# Reading the interface between a minibinder and the FAT domain

The surface in question is a helical face of the focal adhesion kinase targeting (FAT) domain, where leucines, methionines and alanines lie among polar and charged residues. A 93-residue helical minibinder covers it.

Target sequence: MLWDDIPEPEFPKKPQNPSQIEGTQKLLNKDLANLISKMRLAQQNSGTSLSSEFQRQMLTASHALAVDAKNLLDAVDQAKLQANLAKPCSE

Starting binder: RSERLRRLLEELVDEDLSDEEIEEIVDELFDVAEERGISAVDRIRIIIAFTVKNKKLSKEMARILARGLAEGVEGGNASELRRLVRSIASQLS

The predicted pose of the binder on its target:
Amino acid sequence: MLWDDIPEPEFPKKPQNPSQIEGTQKLLNKDLANLISKMRLAQQNSGTSLSSEFQRQMLTASHALAVDAKNLLDAVDQAKLQANLAKPCSE
Amino acid sequence: RSERLRRLLEELVDEDLSDEEIEEIVDELFDVAEERGISAVDRIRIIIAFTVKNKKLSKEMARILARGLAEGVEGGNASELRRLVRSIASQLS
């Protein structure tokens, strides 16, 4: 049997675990939305006694966003390595 | 489309948005950006820079934001992300 009869290749261009990448992107989206909300609250409360608390929440939110962005890029890099290892020895 | 991406960014800076509305807009922004082939680093940079500029954050708030971003990427093995996010954090401070 020829491989040409398979409609889709077994070596996708995207990661072998696309749900992991999608889940990490979804988490990143929530982190970013939370950061934006905290930025708004910090701006709205800059002249109030709550200013320090919302600035702390903004710091925490930005830290979480950066950590999750790093994790996404690590997952993408891992998928690239697996795609290269999974490719036939074409050359 | 670039116009659709720009409109979503403009909606995102609306001061009357609920947290749920913000999340929905961010989800759509990422879907559109992925269709356009925009990298995750560039998506984060664009959204943060646009939000900071349109919310007119104080210098102190921008410094806090930049510090959180820089600390979050420390210790990662994605050198491109670390350098780029640190550069974004410097520009925000």

Every structure and binding outcome here is computed, and nothing has been measured. Each variant makes one or more replacements in the reference, the best design so far, which at first is the starting binder.

## Val52Lys/Leu69Phe

Binder Val52 grazes target Met39, while Leu69 rests on the target's Ser62 and Ala66. With Val52Lys/Leu69Phe, is predicted binding tightened or loosened?

Loosened, by the look of it, and no reliable pose emerges. A phenyl ring may crowd those small target residues, or lysine may sit poorly beside methionine. The reference stays.

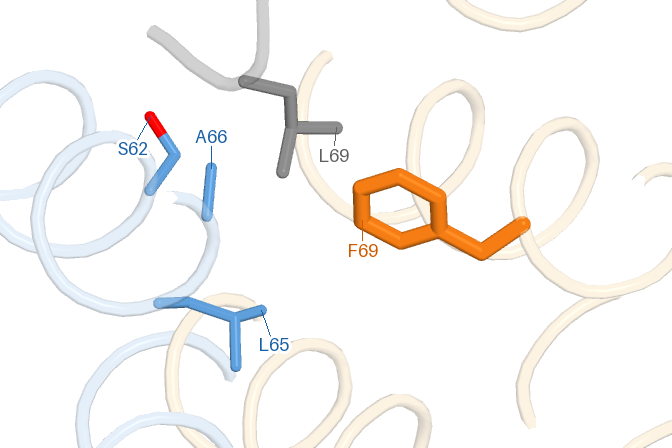
Leu69Phe, overlaid on the earlier pose, beside target Ser62, Leu65 and Ala66, with the old side chain gray, the new one orange and the target blue. In every panel, a dashed line is a polar contact in that particular model; the text follows the consensus of the predictions, so the two can differ.

## Leu17Val/Gly76Ser

In the binder's loops, Leu17 hydrogen-bonds through its backbone to target Arg40, and Gly76 brushes target Lys70. How does Leu17Val/Gly76Ser look for binding?

Very promising: predicted binding improves greatly. Val17 keeps the hydrogen bond and also leans on Arg40, while Ser76 settles against Lys70, although binder Ala40 loosens its contact with target Leu72. Arginine and lysine have long hydrocarbon stems, which may give both loops something to rest on. The credit cannot be divided, and both replacements enter the reference.

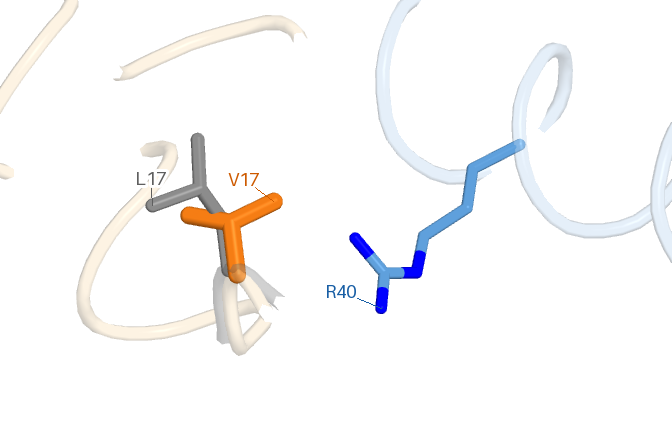
Leu17Val beside target Arg40.

## Asp14Glu/Ile38Lys/Ile44Thr

Binder Asp14 skims target Arg40, Ile38 has no lasting partner, and Ile44 lies against the target's Leu28, Leu32 and Leu65. What is expected of Asp14Glu/Ile38Lys/Ile44Thr relative to the reference?

Binding is likely comparable. Glu14 and Lys38 make no stable target contact, and the smaller Thr44 keeps Leu32 and Leu65 but gives up Leu28. Binder Ser76 leaves Lys70, while Ile48 gains target Leu65 and Thr51 gains target Ile36, so the changes may cancel. None is kept.

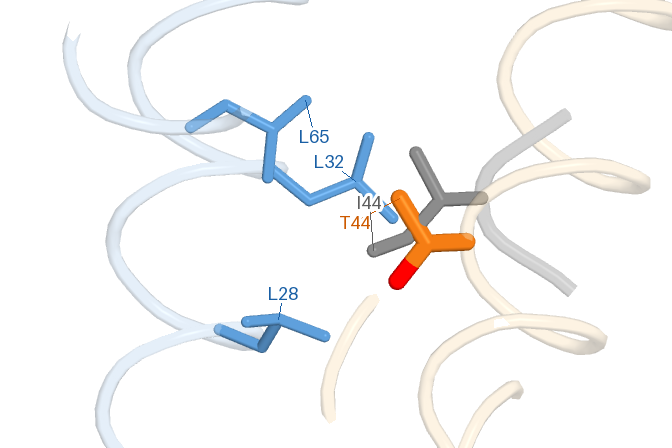
Ile44Thr with target Leu28, Leu32 and Leu65.

## Ala40Leu

Binder Ala40 only just reaches the target's Leu28 and Leu72. Is the Ala40Leu variant likely to gain or lose affinity?

Likely neither; affinity probably holds. Leu40 meets target Leu28, Leu72 and Leu73, and binder Phe30 picks up Gln25 and Leu28, but binder Ile44 loses target Leu65. The patch seems to have room for a larger hydrophobic group without rewarding this one, and the reference stands.

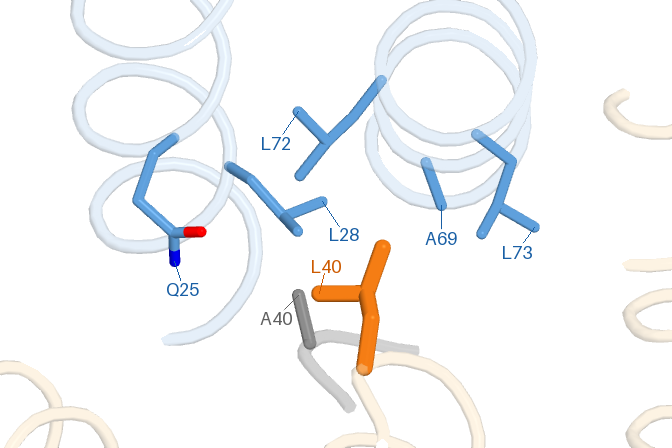
Ala40Leu among target Gln25, Leu28, Ala69, Leu72 and Leu73.

## Leu65Ile

The binder's Leu65 sits on the target's Leu35 and Met39. Does Leu65Ile tighten or loosen modelled binding?

It appears to tighten it. Ile65 keeps Met39, trades Leu35 for Met58 and forms a backbone hydrogen bond to target Ser62. Elsewhere, binder Phe30 gains target Leu28 and Ile48 loses target Leu32. Leucine and isoleucine are isomers, so the advantage probably lies in how the side chain fits by the two methionines. Ile65 joins the reference.

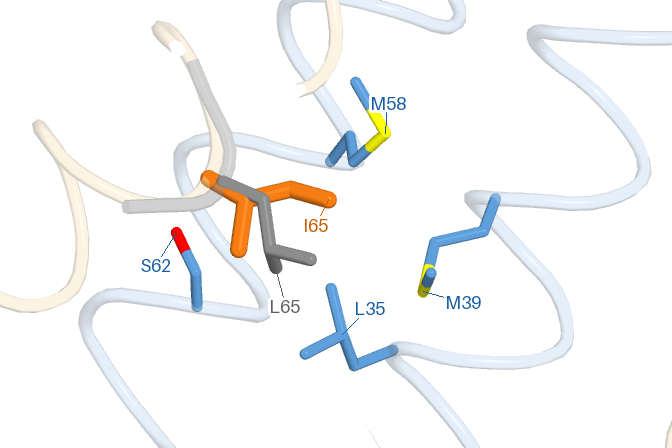
Leu65Ile with target Leu35, Met39, Met58 and Ser62.

## Glu71Lys

Binder Glu71 makes only glancing contact with target Leu59 and His63. What are the binding prospects of Glu71Lys?

Very poor; predicted binding deteriorates sharply. The binder shifts its pose, and Lys71 finds no consistent partner. Reversing the charge may disturb the electrostatics of the interface or of the binder itself, but such faint contacts do not explain the loss. Glu71 is retained.

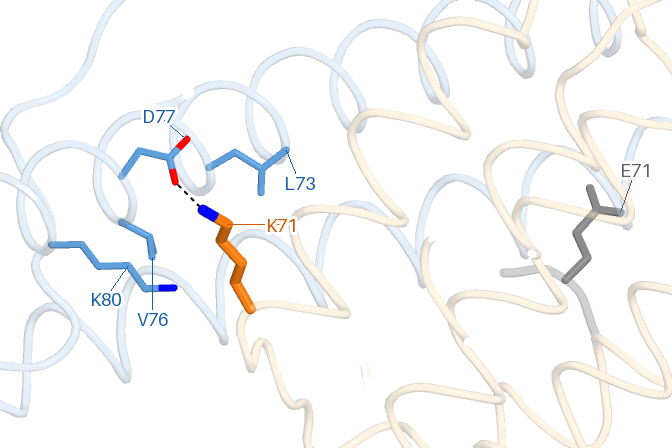
Glu71Lys, with the old binder overlaid on the new pose, shown with target Leu73, Val76, Asp77 and Lys80.

## Glu34Leu/Glu71Leu/Leu81Ile

Binder Glu34 brushes target Gln25, Glu71 skims Leu59 and His63, and Leu81 rests on the target's Lys70 and Leu73. How should Glu34Leu/Glu71Leu/Leu81Ile compare with the reference?

Binding is likely much impaired, with no dependable pose. Two surface charges give way to hydrophobic groups and a packing residue changes shape, and any of these could be responsible. The variant is set aside.

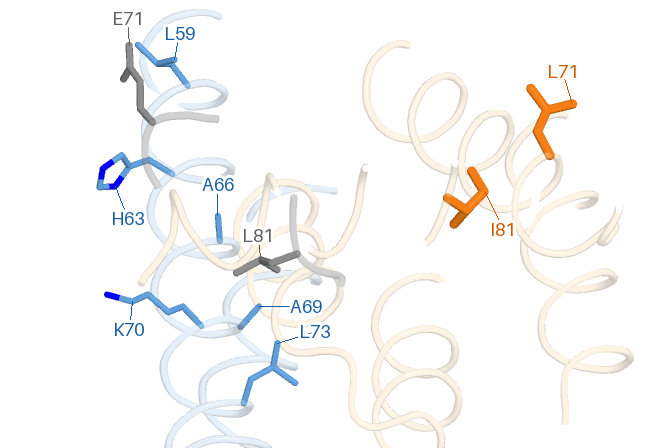
Leu81Ile and Glu71Leu, overlaid on the earlier pose, with target Leu59, His63, Ala66, Ala69, Lys70 and Leu73.

## Glu23Ile

Binder Glu23 lies against target Ala33. Would Glu23Ile be expected to raise or lower affinity?

Probably neither. Ile23 touches the same alanine, which suggests that this contact needs only a few side-chain carbons and no charge. The reference keeps Glu23.

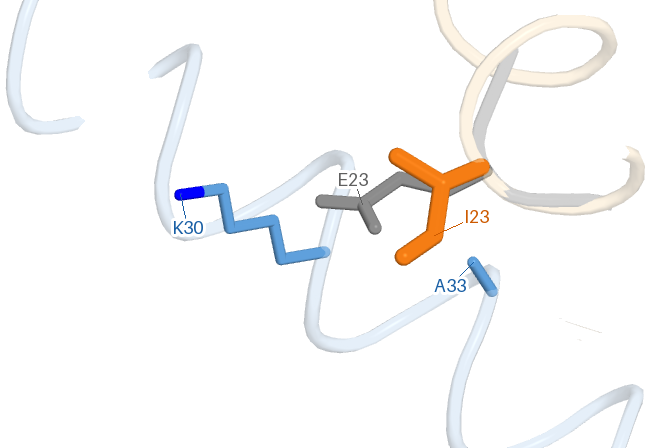
Glu23Ile near target Lys30 and Ala33.

## Ile65Met/Gly68Gln

Binder Ile65 contacts target Met39 and Met58 and hydrogen-bonds to Ser62, while Gly68 just touches the target's Leu59, Ser62 and His63. With Ile65Met/Gly68Gln, is predicted binding tighter or looser?

Much looser, it seems, and the binder cannot be placed with confidence. Glycine lets helices approach closely, so glutamine may act as a wedge; flexible methionine may also lose isoleucine's fit. Neither is carried forward.

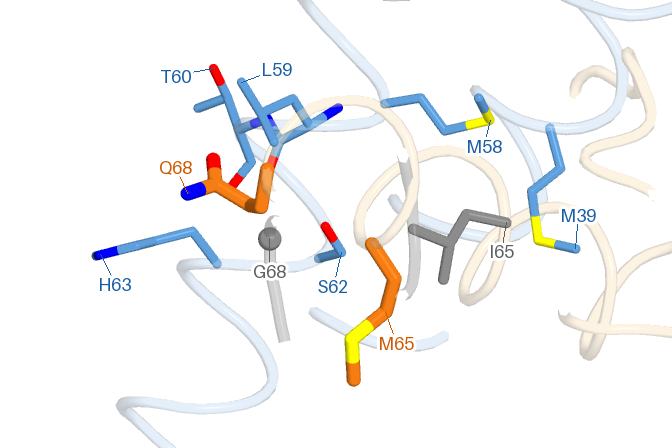
Ile65Met and Gly68Gln, overlaid on the earlier pose, with target Met39, Met58, Leu59, Thr60, Ser62 and His63.

## Glu15Met/Glu80Ser

Binder Glu15 grazes target Arg40, and Glu80 grazes target Leu73. How does binding look with Glu15Met/Glu80Ser?

Very poor in the prediction, which yields no trustworthy pose. The light contacts do not account for this. Both replacements remove negative charge, which might matter near the target's basic residues, and serine may weaken the binder's last helix. The reference is unchanged.

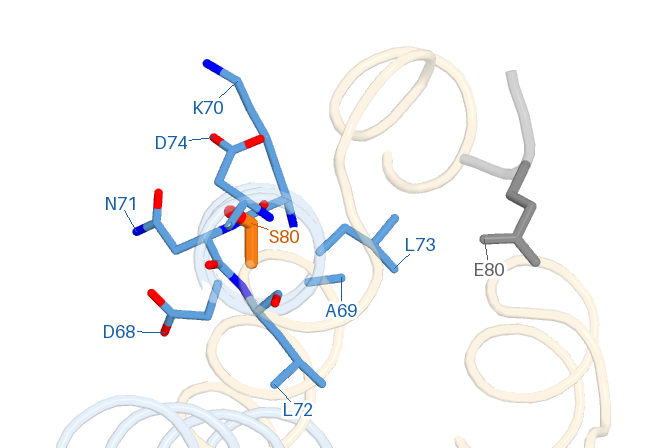
Glu80Ser, overlaid on the earlier pose, beside the target stretch from Asp68 to Asp74.

## Val26Lys/Arg67Glu/Glu71Thr

Binder Val26 nestles among target Asn29, Leu32 and Ala33, Arg67 leans on Leu59, and Glu71 lightly touches Leu59 and His63. Where is Val26Lys/Arg67Glu/Glu71Thr expected to stand against the reference?

Likely far below it, with no convincing pose. A long, charged lysine in valine's snug site is a plausible cause, but the variant also reverses one charge and removes Glu71, whose replacement has accompanied large losses before. All three are dropped.

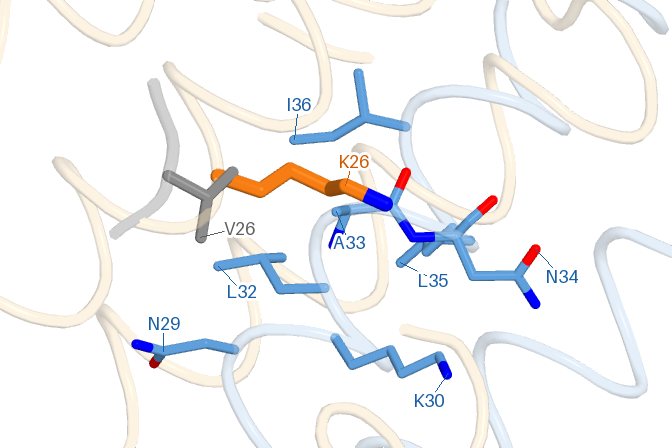
Val26Lys, overlaid on the earlier pose, with the target stretch around Asn29, Leu32 and Ala33.

## Ser18Ala

Binder Ser18 is in marginal contact with target Arg40. Is Ser18Ala likely to gain or lose affinity?

Affinity probably holds. Ala18 touches Arg40 just as lightly, so the hydroxyl seems to contribute little. The reference keeps serine.

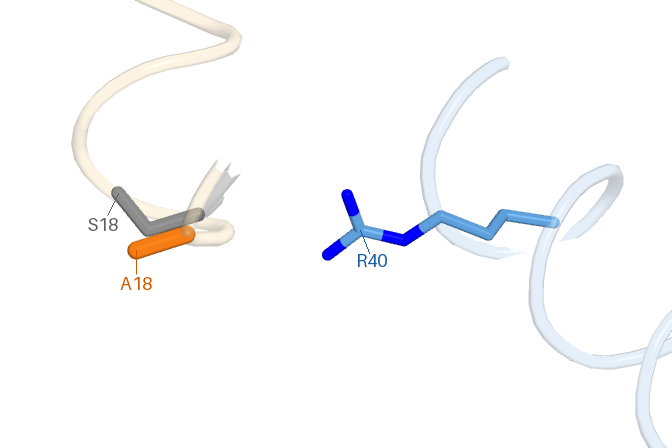
Ser18Ala beside target Arg40.

## Glu34Ile/Met61Leu/Ile65Val

Binder Glu34 skims target Gln25, Met61 spans the target's Ala42, Gln43, Ser46 and Met58, and Ile65 engages Met39, Met58 and Ser62. Does Glu34Ile/Met61Leu/Ile65Val tighten or loosen computed binding?

It appears to loosen it greatly. Yet Ile34 still skims Gln25, Leu61 merely trades Ser46 for Gln55, and Val65 keeps its partners and adds target Leu35. These contacts leave the loss unexplained, though shorter side chains may fill the space less well. The reference remains.

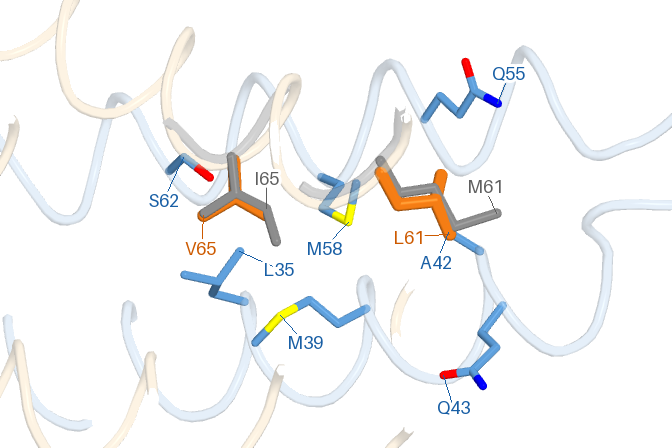
Met61Leu and Ile65Val with target Leu35, Met39, Ala42, Gln43, Gln55, Met58 and Ser62.

## Thr51Val

Binder Thr51 rests against target Met39. What is the outlook for Thr51Val?

Unremarkable, with predicted binding about unchanged. Val51 adds target Ile36. Elsewhere, binder Asp14 forms a backbone hydrogen bond to Arg40, Glu23 meets Lys30, and Asp27 makes a salt bridge with Lys26. Threonine and valine have similar shapes, which may be what matters here. The added contacts bring no clear benefit, and Thr51 stays.

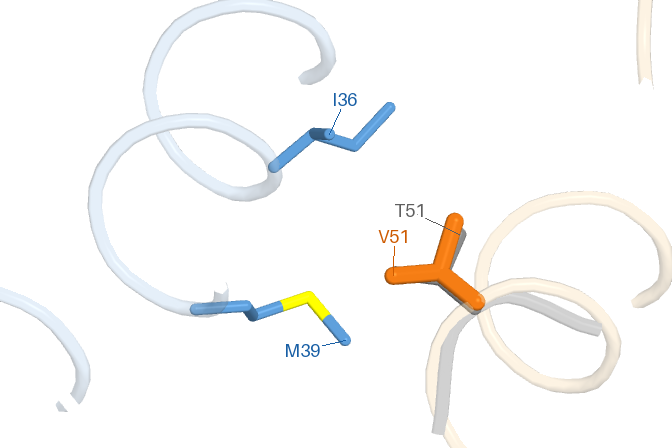
Thr51Val with target Ile36 and Met39.

## Asp27Val

Binder Asp27 hydrogen-bonds to target Asn29. How is Asp27Val expected to bind relative to the reference?

Likely far more weakly, and no credible pose is found. Valine's side chain cannot form that bond, carries no charge to complement nearby target lysines, and is not a strong helix former. Asp27 is kept.

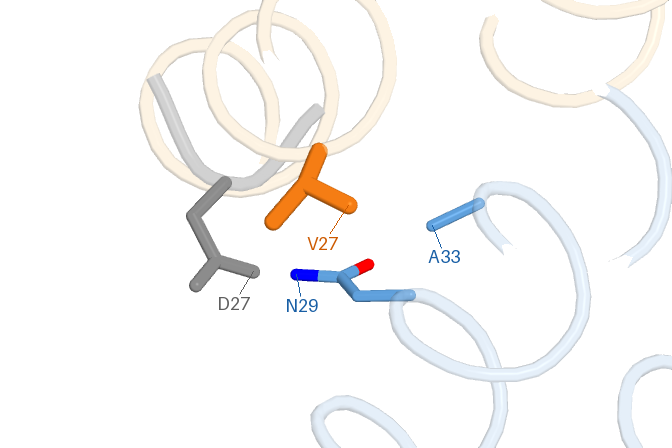
Asp27Val, overlaid on the earlier pose, with target Asn29 and Ala33.

## Asp14Ala/Ala40Ile/Lys55Trp

Binder Asp14 has no lasting target contact, Ala40 brushes target Leu28 and Leu72, and Lys55 lies against target Arg40, bringing two positive charges close. Is Asp14Ala/Ala40Ile/Lys55Trp likely to gain or lose affinity?

Likely to gain. Ala14 grazes Arg40, Ile40 meets Leu72 and Leu73, and Trp55 spreads over the target's Ile36, Met39 and Arg40. Exchanging a repulsive charge for a broad ring is an appealing explanation, especially as leucine at binder position 40 made little difference, but no variant isolates it. All three are carried forward.

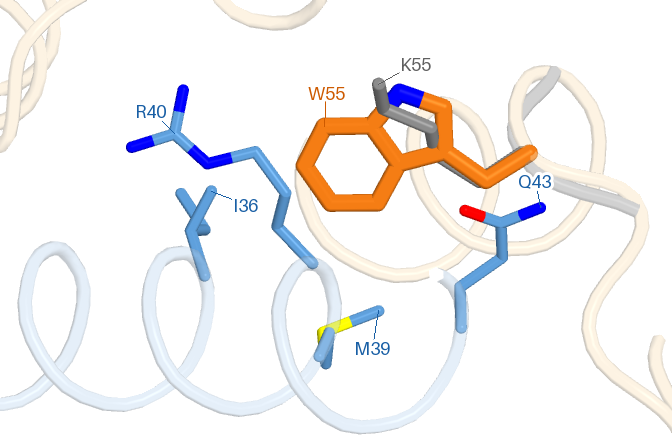
Lys55Trp with target Ile36, Met39, Arg40 and Gln43.

## The resulting design

The best design overall carries Asp14Ala/Leu17Val/Ala40Ile/Lys55Trp/Leu65Ile/Gly76Ser. It is predicted to bind far better than the starting binder, through a confidently modelled interface.

Final binder: RSERLRRLLEELVAEDVSDEEIEEIVDELFDVAEERGISIVDRIRIIIAFTVKNWKLSKEMARIIARGLAEGVEGSNASELRRLVRSIASQLS

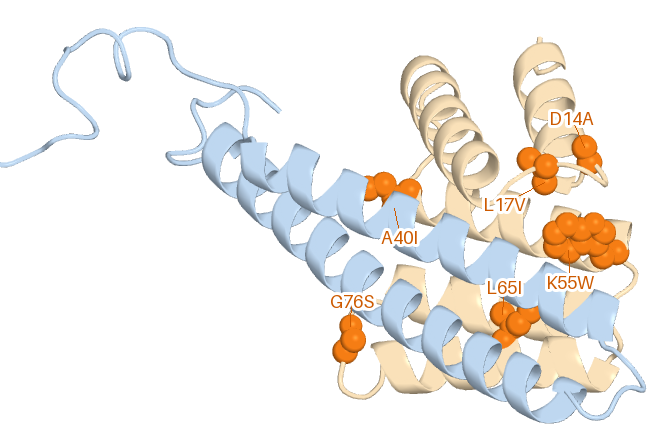
The whole final complex, with the target pale blue, the binder pale orange and side chains that differ from the start as orange spheres.

## What this target wants

The predictions favor well-fitted hydrophobic side chains along the helical face. Binder Val26, Phe30, Ile44 and Ile47 cover the region of target Leu28 and Leu32, while Ile40 and Leu81 cover the end around target Leu73. Binder Met61, Ile64 and Ile65 gather around target Met58, with isoleucine preferred to leucine at position 65.

At the edges, the predictions favor keeping binder Asp27, which bonds to target Asn29, and Glu71, despite its faint contacts. Target Arg40 is well served by the binder's Val17 backbone, the negative charge of Asp19 and the ring of Trp55, while Ser76 rests on target Lys70. Binder positions 18, 23 and 51 tolerate the replacements tried.

The predictions count against a hydrophobic residue at binder position 27 and a positive charge at 71. On weaker evidence from combined replacements, they also discourage lysine at 26, larger side chains at 68 and 69, and stripping other surface glutamates. Extra contacts alone do not ensure better predicted binding.